The site on this cyanobacterial TfoX/Sxy family protein poses a problem of mixed chemistry. Small hydrophobic side chains on its helices and loops lie beside glutamates and a lysine, so a binder has to cover nonpolar surface without burying charges that have no partner. The binder here is a nanobody, numbered sequentially along its chain rather than by an antibody scheme. All structures and outcomes below are predictions from a structural model, plausible but untested by experiment.

Target sequence: MDPEKVRFRDEMVRCLNQVAPVTARGMFGGYGLYCEGVMFALIAYNTLYFKVDDGNRQDYIDAGMGPFVYEGKGKPIQMSYYQLPETVLNEVPLLAEWVEKSHAAGRRAKQGKKGKRQKAKGRKQIQD

Starting nanobody: EVQLVESGGGLVQPGGSLRLSCAASGVTGSVRLIGWFRQAPGKGREFVATHINLFSPGRTNYADSVKGRFTISRDNAGNSVYLQMNSLRAEDTAVYYCLFIFRSPRGSSRYDYYWGQGTQVTVSS

A model of the two together, with the target as the first chain:
């Protein structure tokens, strides 16, 4: 494992543990970051990205941050993870807030599998 | 309208103990995080210990340098946090600050937060 990647991982985990119990798991080219079994962040190319959905995306856009993009089979694939602003990382009260919002986004994504079953029922009700 | 009252700092010999207290009054939201941070001369503010109410039950976290020596606790009936500091060392000398973070009662995504003014802890023979 690249020593620089390990040092960055350890620093980010140490920083995040100020506000939440965070562990890292290896992923292709980086790490997934978990709190209470929910992946809420990732590290790629020595950069920290947080999970985003409609609930928190505007915060990242306002801060001038963009999504993580990787090449899959010759196509760019945009992930629902946006780069965390350094100003948030360096301010404990903001970090606590943004971690909680990304953890909530991660929880909603896990619940989306149940939404497929409810969407089938909703089509029937809409016809009524 | 929120007021923080810190106490318990002072001068102590190496190996000694101190108990810091910090109480918040005038609070209208629920606690998200209560914690202690410290700043030695010429250094940035450093994490010491937090009690986090992101999940039930709440969780405590400690900086590696204080694990096994310091214990954070809180008063469930009020908005108070404590830091029991045992086996103190010269490198623990710093101004200690409490931090309170509260959720807005309106259900906003914003947090209200307050830092204490600091209390000096000096560990010297």
């Amino acid at each position: 494992m690249d020593p620089e990647k390990v040092r960055f991982r350890d620093e980010m985990v140490r920083c995040l543990n100020q506000v939440a119990p965070v562990t890292a798991r290896g992923m292709f080219g980086g790490y997934g970051l978990y709190c209470e079994g929910v992946m809420f962040a990732l590290i790629a190319y020595n950069t920290l990205y947080f999970k985003v959905d409609d609930g928190n995306r505007q915060d990242y856009i306002d801060a001038g941050m963009g999504p993580f993009v990787y090449e899959g089979k010759g196509k760019p694939i945009q992930m629902s993870y946006y780069q965390l602003p350094e100003t948030v990382l360096n301010e404990v009260p903001l970090l606590a807030e943004w971690v909680e919002k990304s953890h909530a986004a991660g929880r909603r994504a896990k619940q989306g599998k149940k939404g497929k079953r409810q969407k089938a029922k909703g089509r029937k009700q809409i016809q009524d | 309208e929120v007021q923080l009252v810190e106490s318990g700092g002072g001068l102590v010999q190496p190996g000694g103990s101190l108990r810091l207290s910090c109480a918040a009054s005038g609070v209208t939201g629920s606690v998200r995080l209560i914690g202690w941070f410290r700043q030695a001369p010429g250094k940035g503010r450093e994490f010491v210990a937090t009690h986090i109410n992101l999940f039930s039950p709440g969780r405590t976290n400690y900086a590696d340098s204080v694990k096994g020596r310091f214990t954070i606790s809180r008063d469930n009936a009020g908005n108070s946090v404590y830091l029991q500091m045992n086996s103190l060392r010269a490198e623990d000398t710093a101004v200690y600050y409490c931090l309170f973070i509260f959720r807005s009662p309106r259900g906003s995504s914003r947090y209200d937060y307050y830092w204490g003014q600091g209390t000096q802890v000096t560990v010297s023979s």

At the outset, the nanobody's CDR2 lies against the target's Gln18 to Pro21 and reaches Glu36, while CDR3 follows the helix from Pro93 to Lys101. Mutations always refer to the nanobody.

## Variant 1: p.Thr50Glu/p.Phe55Tyr

In CDR2, Thr50 hydrogen-bonds to the backbone of the target's Gln18, and Phe55 rests against its Cys35, Glu36 and His103. Mutating both is predicted to weaken binding greatly, and no reliable pose emerges. A carboxylate may be hard to accommodate beside that backbone, but the added hydroxyl could also be responsible.

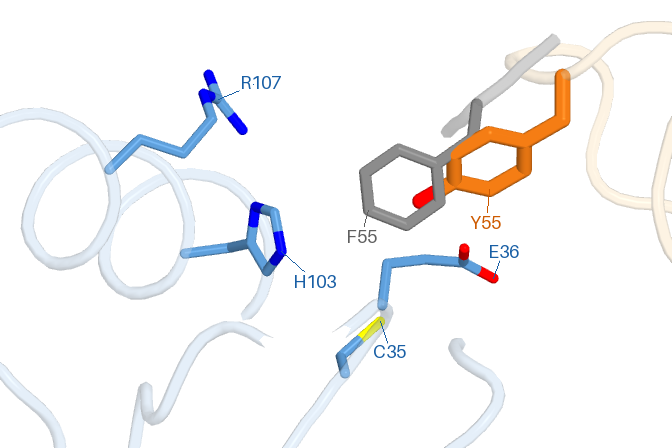
The p.Phe55Tyr mutation, laid onto the earlier pose, with the old side chain gray, the new one orange, and target Cys35, Glu36, His103 and Arg107 blue. Dashes in these pictures mark polar contacts in a single prediction; the discussion ignores those that don't recur across predictions.

## Variant 2: p.Leu54Arg/p.Tyr113Pro

Leu54 in CDR2 leans on the target's Glu100, and Tyr113 in CDR3 on its Pro93. This pair underperforms badly in silico, leaving the complex uncertain. Although arginine could in principle pair with glutamate, it replaces a compact hydrophobe, and proline may distort the CDR3 backbone. The two effects cannot be separated.

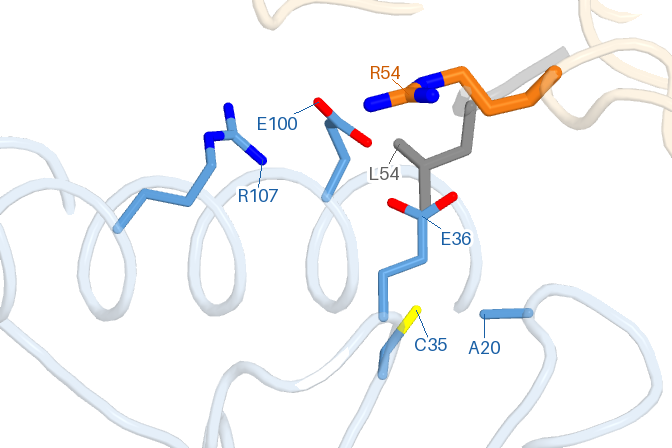
The p.Leu54Arg mutation with target Ala20, Cys35, Glu36, Glu100 and Arg107.

## Variant 3: p.Ser109Thr

Ser109 in CDR3 hydrogen-bonds to the target's Lys101. With threonine here, predicted binding is essentially unchanged, and the starting design stays. Thr109 only grazes Glu97 and Lys101 on the target, which suggests that the original hydrogen bond contributes little.

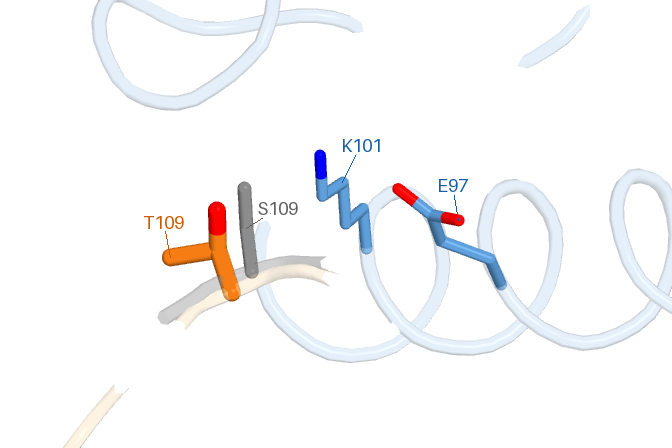
The p.Ser109Thr mutation with target Glu97 and Lys101.

## Variant 4: p.Tyr113Gly

This mutation removes the CDR3 ring that lies against the target's Pro93. It is predicted to strengthen binding greatly, and the variant becomes the best design so far.

Gly113 hardly reaches Pro93, but contacts change elsewhere. The nanobody's Arg110 gains salt bridges to target Asp59 and Glu97, and Leu54 meets target Ala96, while Arg103 loses its bridge to Glu100. I infer that glycine's backbone freedom, or the space it leaves, lets CDR3 settle better along the helix.

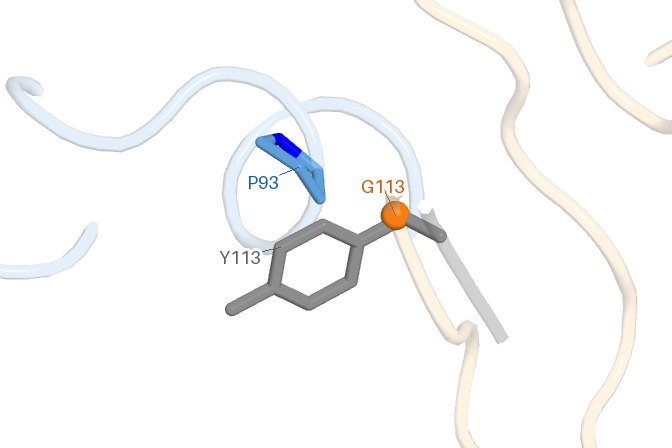
The p.Tyr113Gly mutation with target Pro93.

## Variant 5: p.Leu54Phe/p.Leu99Phe

Leu54 now touches the target's Ala96 and Glu100, and Leu99 in CDR3 touches its Val92. Two phenylalanines in their place are expected to hurt severely. The model cannot place the nanobody with confidence, perhaps because at least one ring is too bulky for the space a leucine fills.

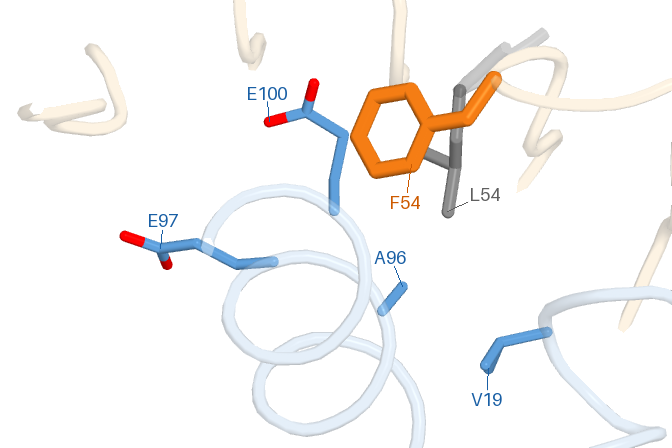
The p.Leu54Phe mutation with target Val19, Ala96, Glu97 and Glu100.

## Variant 6: p.Ser109Trp

In the best design so far, Ser109 only brushes the target's Glu97 and Lys101. Tryptophan is predicted to impair binding sharply. The indole lies against Lys101, but the neighboring nanobody residue, Arg110, leaves that lysine's vicinity and loses its bridges to target Asp59 and Glu97. So large a ring probably disturbs how the loop sits.

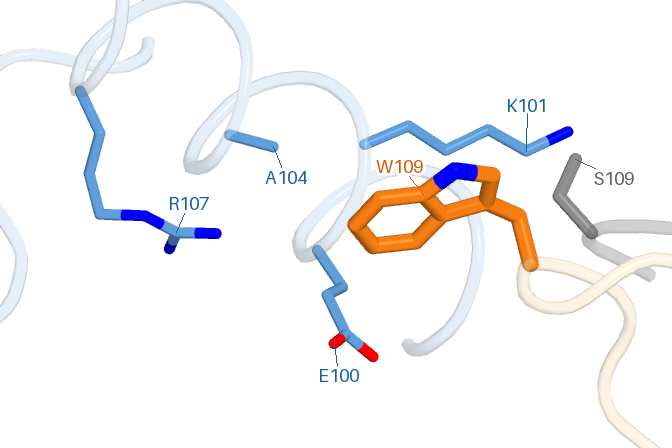
The p.Ser109Trp mutation with target Glu100, Lys101, Ala104 and Arg107.

## Variant 7: p.Ser30Thr

Ser30 in CDR1 has no persistent contact with the target. The threonine variant underperforms in silico and is set aside. Thr30 makes no lasting contact either, though the nanobody's Leu54 comes away from target Ala96. The effect is presumably indirect, and the contacts do not reveal its route.

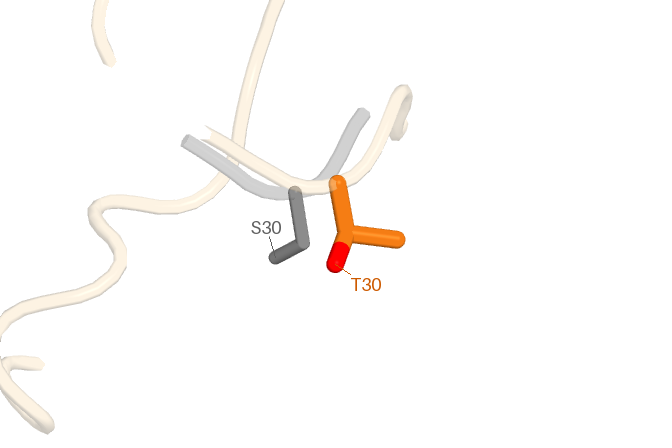
The p.Ser30Thr mutation, with no target residue near enough to draw.

## Variant 8: p.Ser104Asn/p.Gly107Val

Neither of these CDR3 positions holds on to the target. Together the mutations are expected to help, and both join Gly113 in the best design so far. The new side chains also stay clear of the target, so contacts do not explain the gain. A change in the loop's preferred shape is possible, with the credit impossible to divide.

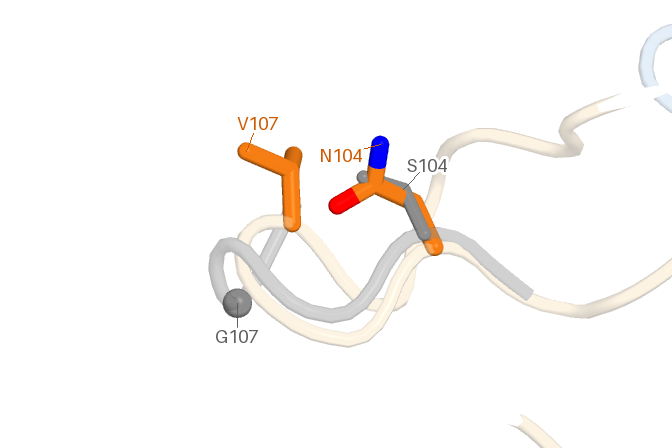
The p.Ser104Asn/p.Gly107Val mutations, with no target residue within drawing range.

## Variant 9: p.Leu33Val/p.Ser109Trp

Leu33 in CDR1 sits against the target's Val19, and Ser109 now has a backbone hydrogen bond with its Lys101. The combination is predicted to weaken binding drastically and yields no dependable complex. Tryptophan was already costly alone, so this says little about the shorter valine.

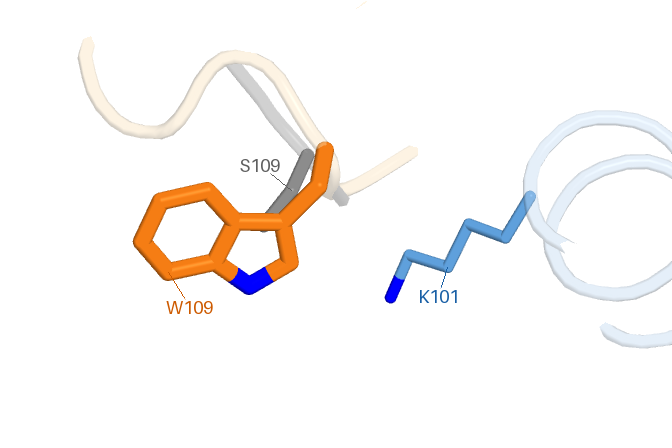
The p.Ser109Trp mutation, laid onto the earlier pose, with target Lys101.

## Variant 10: p.Leu33Arg/p.Gly113Phe

Here Leu33, on the target's Val19, becomes charged, and Gly113, at the edge of its Pro93, becomes aromatic. In silico the variant underperforms by a wide margin, with no settled binding mode. Arginine is a poor chemical partner for valine, and phenylalanine may undo what removing the tyrosine achieved.

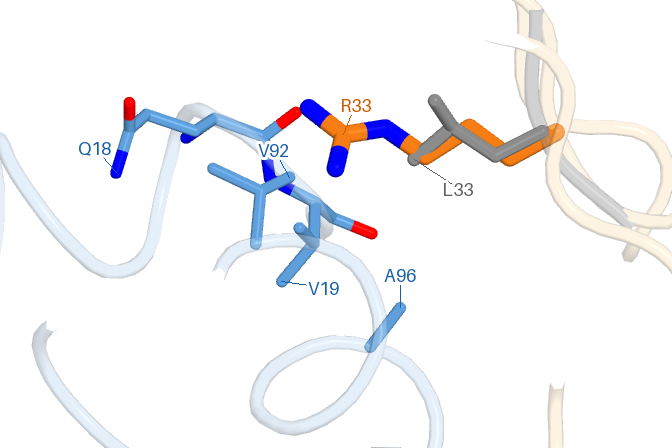
The p.Leu33Arg mutation, laid onto the earlier pose, with target Gln18, Val19, Val92 and Ala96.

## Variant 11: p.Ile101Leu

Ile101 in CDR3 nestles against the target's Val92 and Pro93. Swapping it for its isomer is expected to hurt a great deal.

Leu101 only skims target Pro93 and Ala96, and the loop's contacts rearrange. The nanobody's Leu99 reaches Pro93, and its Arg103 and Tyr111 bond to Glu100, but Arg110 loses its salt bridges and Tyr111 its backbone hydrogen bond to Glu97. Isoleucine's branch close to the backbone seems to fit this patch in a way that hydrophobicity alone cannot replace.

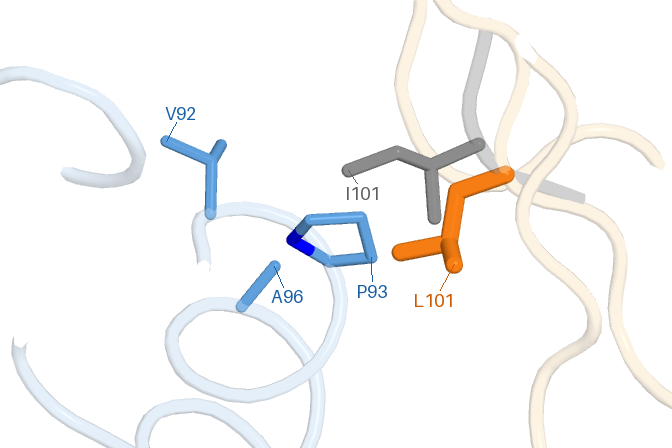
The p.Ile101Leu mutation with target Val92, Pro93 and Ala96.

## Variant 12: p.Leu54Pro/p.Gly113Leu

Leu54 currently spans the target's Val19, Ala96 and Glu100, while Gly113 makes marginal contact with its Pro93. These mutations are predicted to impair binding severely, and the pose becomes unreliable. Proline would shorten the reach of CDR2 and leucine would restrict position 113; either might suffice.

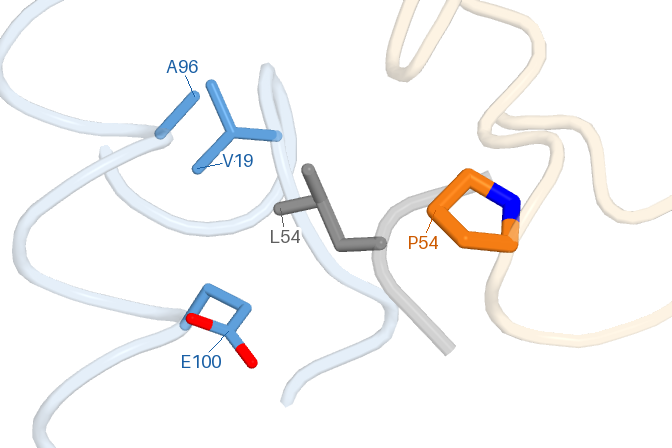
The p.Leu54Pro mutation, laid onto the earlier pose, with target Val19, Ala96 and Glu100.

## Variant 13: p.Leu33Asp/p.Arg59Phe

Leu33 covers the target's Val19, and Arg59 in CDR2 lies on its Pro21 while forming a salt bridge with Glu36. Replacing both underperforms heavily in silico.

Phe59 keeps the proline contact but cannot pair with a glutamate, and Asp33 scarcely reaches Val19 and Ala96. The nanobody's Leu54 and Ile101 also release target Ala96 and Val92, respectively. The lost salt bridge and a charge beside nonpolar surface are both plausible causes.

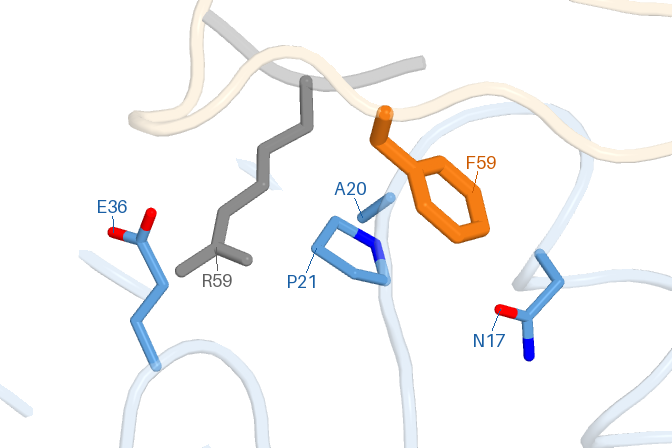
The p.Arg59Phe mutation with target Asn17, Ala20, Pro21 and Glu36.

## Variant 14: p.Gly113Asn

Gly113, in slight contact with the target's Pro93, is now mutated alone. Asparagine is predicted to weaken binding greatly, and no credible pose remains. Since the larger tyrosine did allow a pose, size cannot be the whole explanation. Lost flexibility, together with a polar amide beside the proline ring, may account for it.

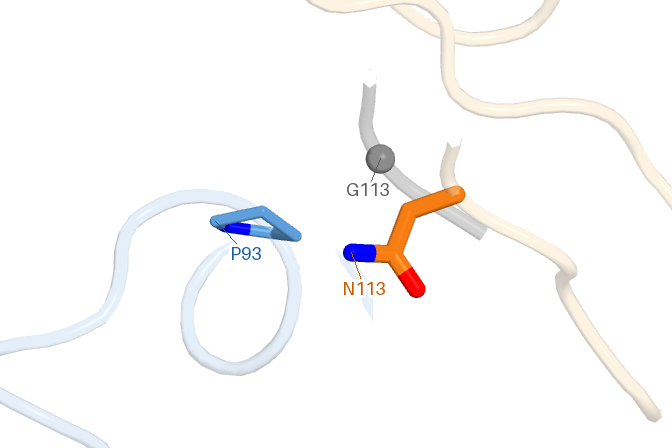
The p.Gly113Asn mutation with target Pro93.

## Variant 15: p.Arg110Lys

Arg110 in CDR3 bridges the target's Asp59 and Glu97, close to the like charge of its Lys101. Lysine keeps the charge, yet is expected to hurt considerably.

Lys110 merely grazes Glu97, and new bonds from the nanobody's Arg32 and Tyr111 to target Glu100 do not compensate. In this design, the broad guanidinium group probably spans the carboxylates better than a single amine can.

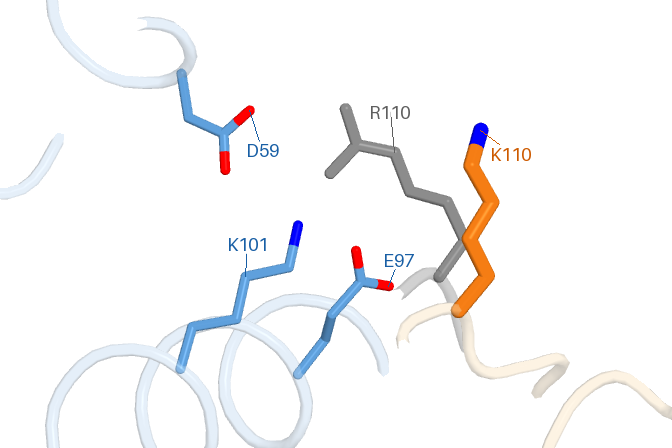
The p.Arg110Lys mutation with target Asp59, Glu97 and Lys101.

## Variant 16: p.Tyr111Leu

Tyr111 in CDR3 lies across the target's Ala96, Glu97 and Glu100, with a backbone hydrogen bond to Glu97. The leucine variant outperforms the best design so far in silico and takes its place.

Leu111 retains the Ala96 and Glu97 contacts and the hydrogen bond, but withdraws from Glu100, which pairs with the nanobody's Arg103 again. The smaller side chain may leave room for that bridge. Arg110 meanwhile loses both its salt bridges and its unfavorable proximity to target Lys101, so those bridges are not indispensable.

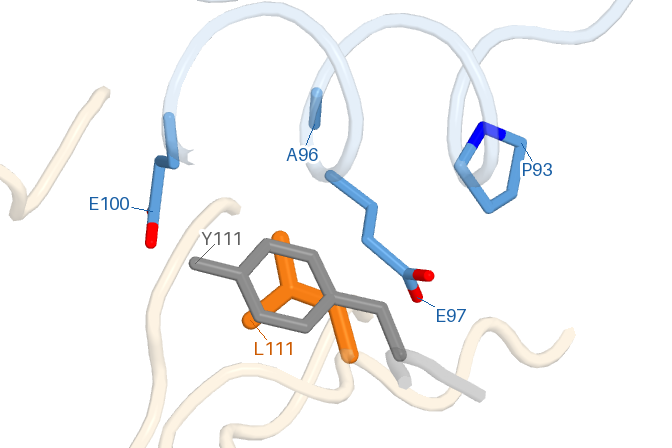
The p.Tyr111Leu mutation with target Pro93, Ala96, Glu97 and Glu100.

## Variant 17: p.Ser109Gly/p.Gly113Arg

Both positions touch the target only lightly, Ser109 at Glu97 and Lys101, and Gly113 at Pro93. The double mutation is predicted to impair binding greatly.

Arg113 forms a salt bridge with target Glu97 and Gly109 brushes the helix, but the whole nanobody shifts. Its Leu33 and Phe37 leave Val19 and Val92 for Pro93, Ile52 gains Ala96, and Phe47 loses Gln18. The new bridge apparently cannot make up for the displaced packing.

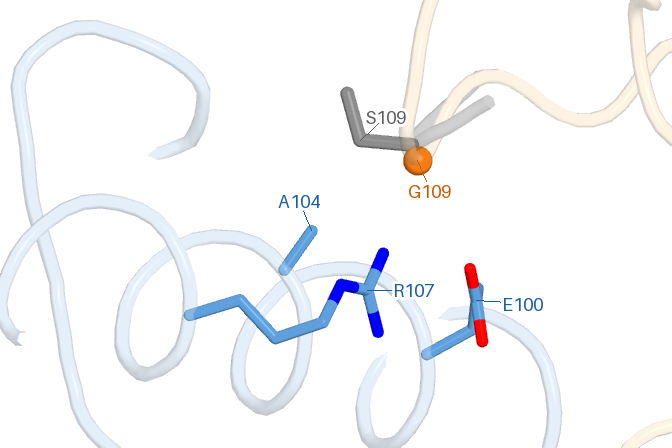
The p.Ser109Gly mutation, with the old binder laid onto the new pose, near target Glu100, Ala104 and Arg107.

## Variant 18: p.Phe55Gly/p.Arg103Lys

Phe55 contacts the target's Pro21, Cys35, Glu36 and His103, while the nanobody's Arg103 pairs with Glu100. Changing both is expected to hurt badly.

Gly55 offers only a backbone hydrogen bond to Glu36, and Lys103 finds no stable partner. The nanobody's Leu54 picks up Ala20 and Pro21, and Leu111 picks up Glu100, but Ile101 loses Pro93 and Leu111 its hydrogen bond to Glu97. Losing the ring, the salt bridge or both could explain the decline.

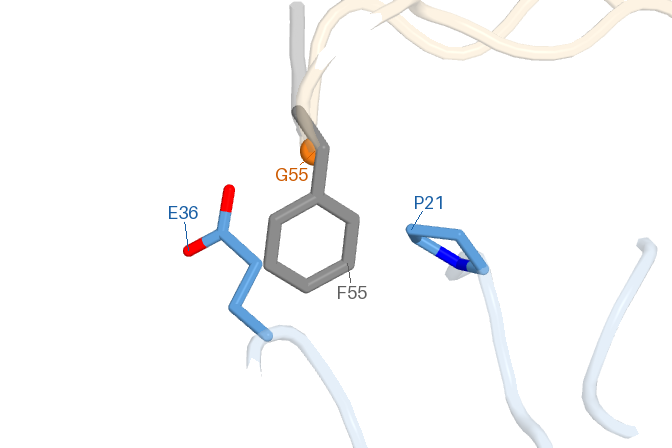
The p.Phe55Gly mutation, with the old binder laid onto the new pose, near target Pro21 and Glu36.

## What this target asks of a binder

The best design overall is variant 16, carrying p.Ser104Asn/p.Gly107Val/p.Tyr111Leu/p.Tyr113Gly. It far outperforms the starting nanobody in silico, and its interface is modelled with confidence.

Final nanobody: EVQLVESGGGLVQPGGSLRLSCAASGVTGSVRLIGWFRQAPGKGREFVATHINLFSPGRTNYADSVKGRFTISRDNAGNSVYLQMNSLRAEDTAVYYCLFIFRNPRVSSRLDGYWGQGTQVTVSS

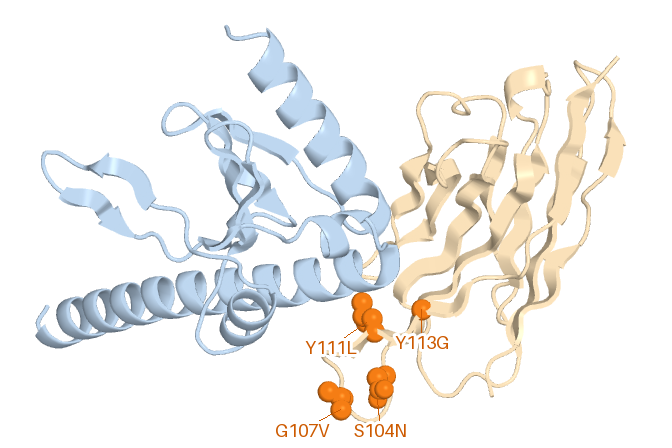
The final complex, with the target pale blue, the nanobody pale orange and the mutated side chains as orange spheres.

The predictions favor closely fitted hydrophobic side chains at the center. The nanobody's Leu33 and Ile52 cover target Val19, while Phe37, Leu99 and Ile101 gather on Val92, with isoleucine specifically preferred at 101, where it also meets Pro93. Leu111 suits target Ala96 and Glu97, Leu54 rests on Glu100, and the Phe55 ring lies among Pro21, Cys35, Glu36 and His103.

Around these, the final model pairs nanobody arginines with target glutamates: Arg59 with Glu36, and Arg32 and Arg103 with Glu100. Arg32, Thr50 and Asn61 also hydrogen-bond to the target backbone at Val19, Gln18 and Asn17, respectively. Many of these positions were mutated only in pairs or never, so their individual importance is uncertain.

Within CDR3, the predictions favor glycine at 113, a small residue at 109, arginine over lysine at 110, and Asn104 with Val107. They argue against tryptophan at 109, threonine at 30 and, more tentatively, charges or larger rings in place of the interface leucines. A new contact is expected to be a poor trade if it displaces the packing on the target's Val19, Val92 and Pro93.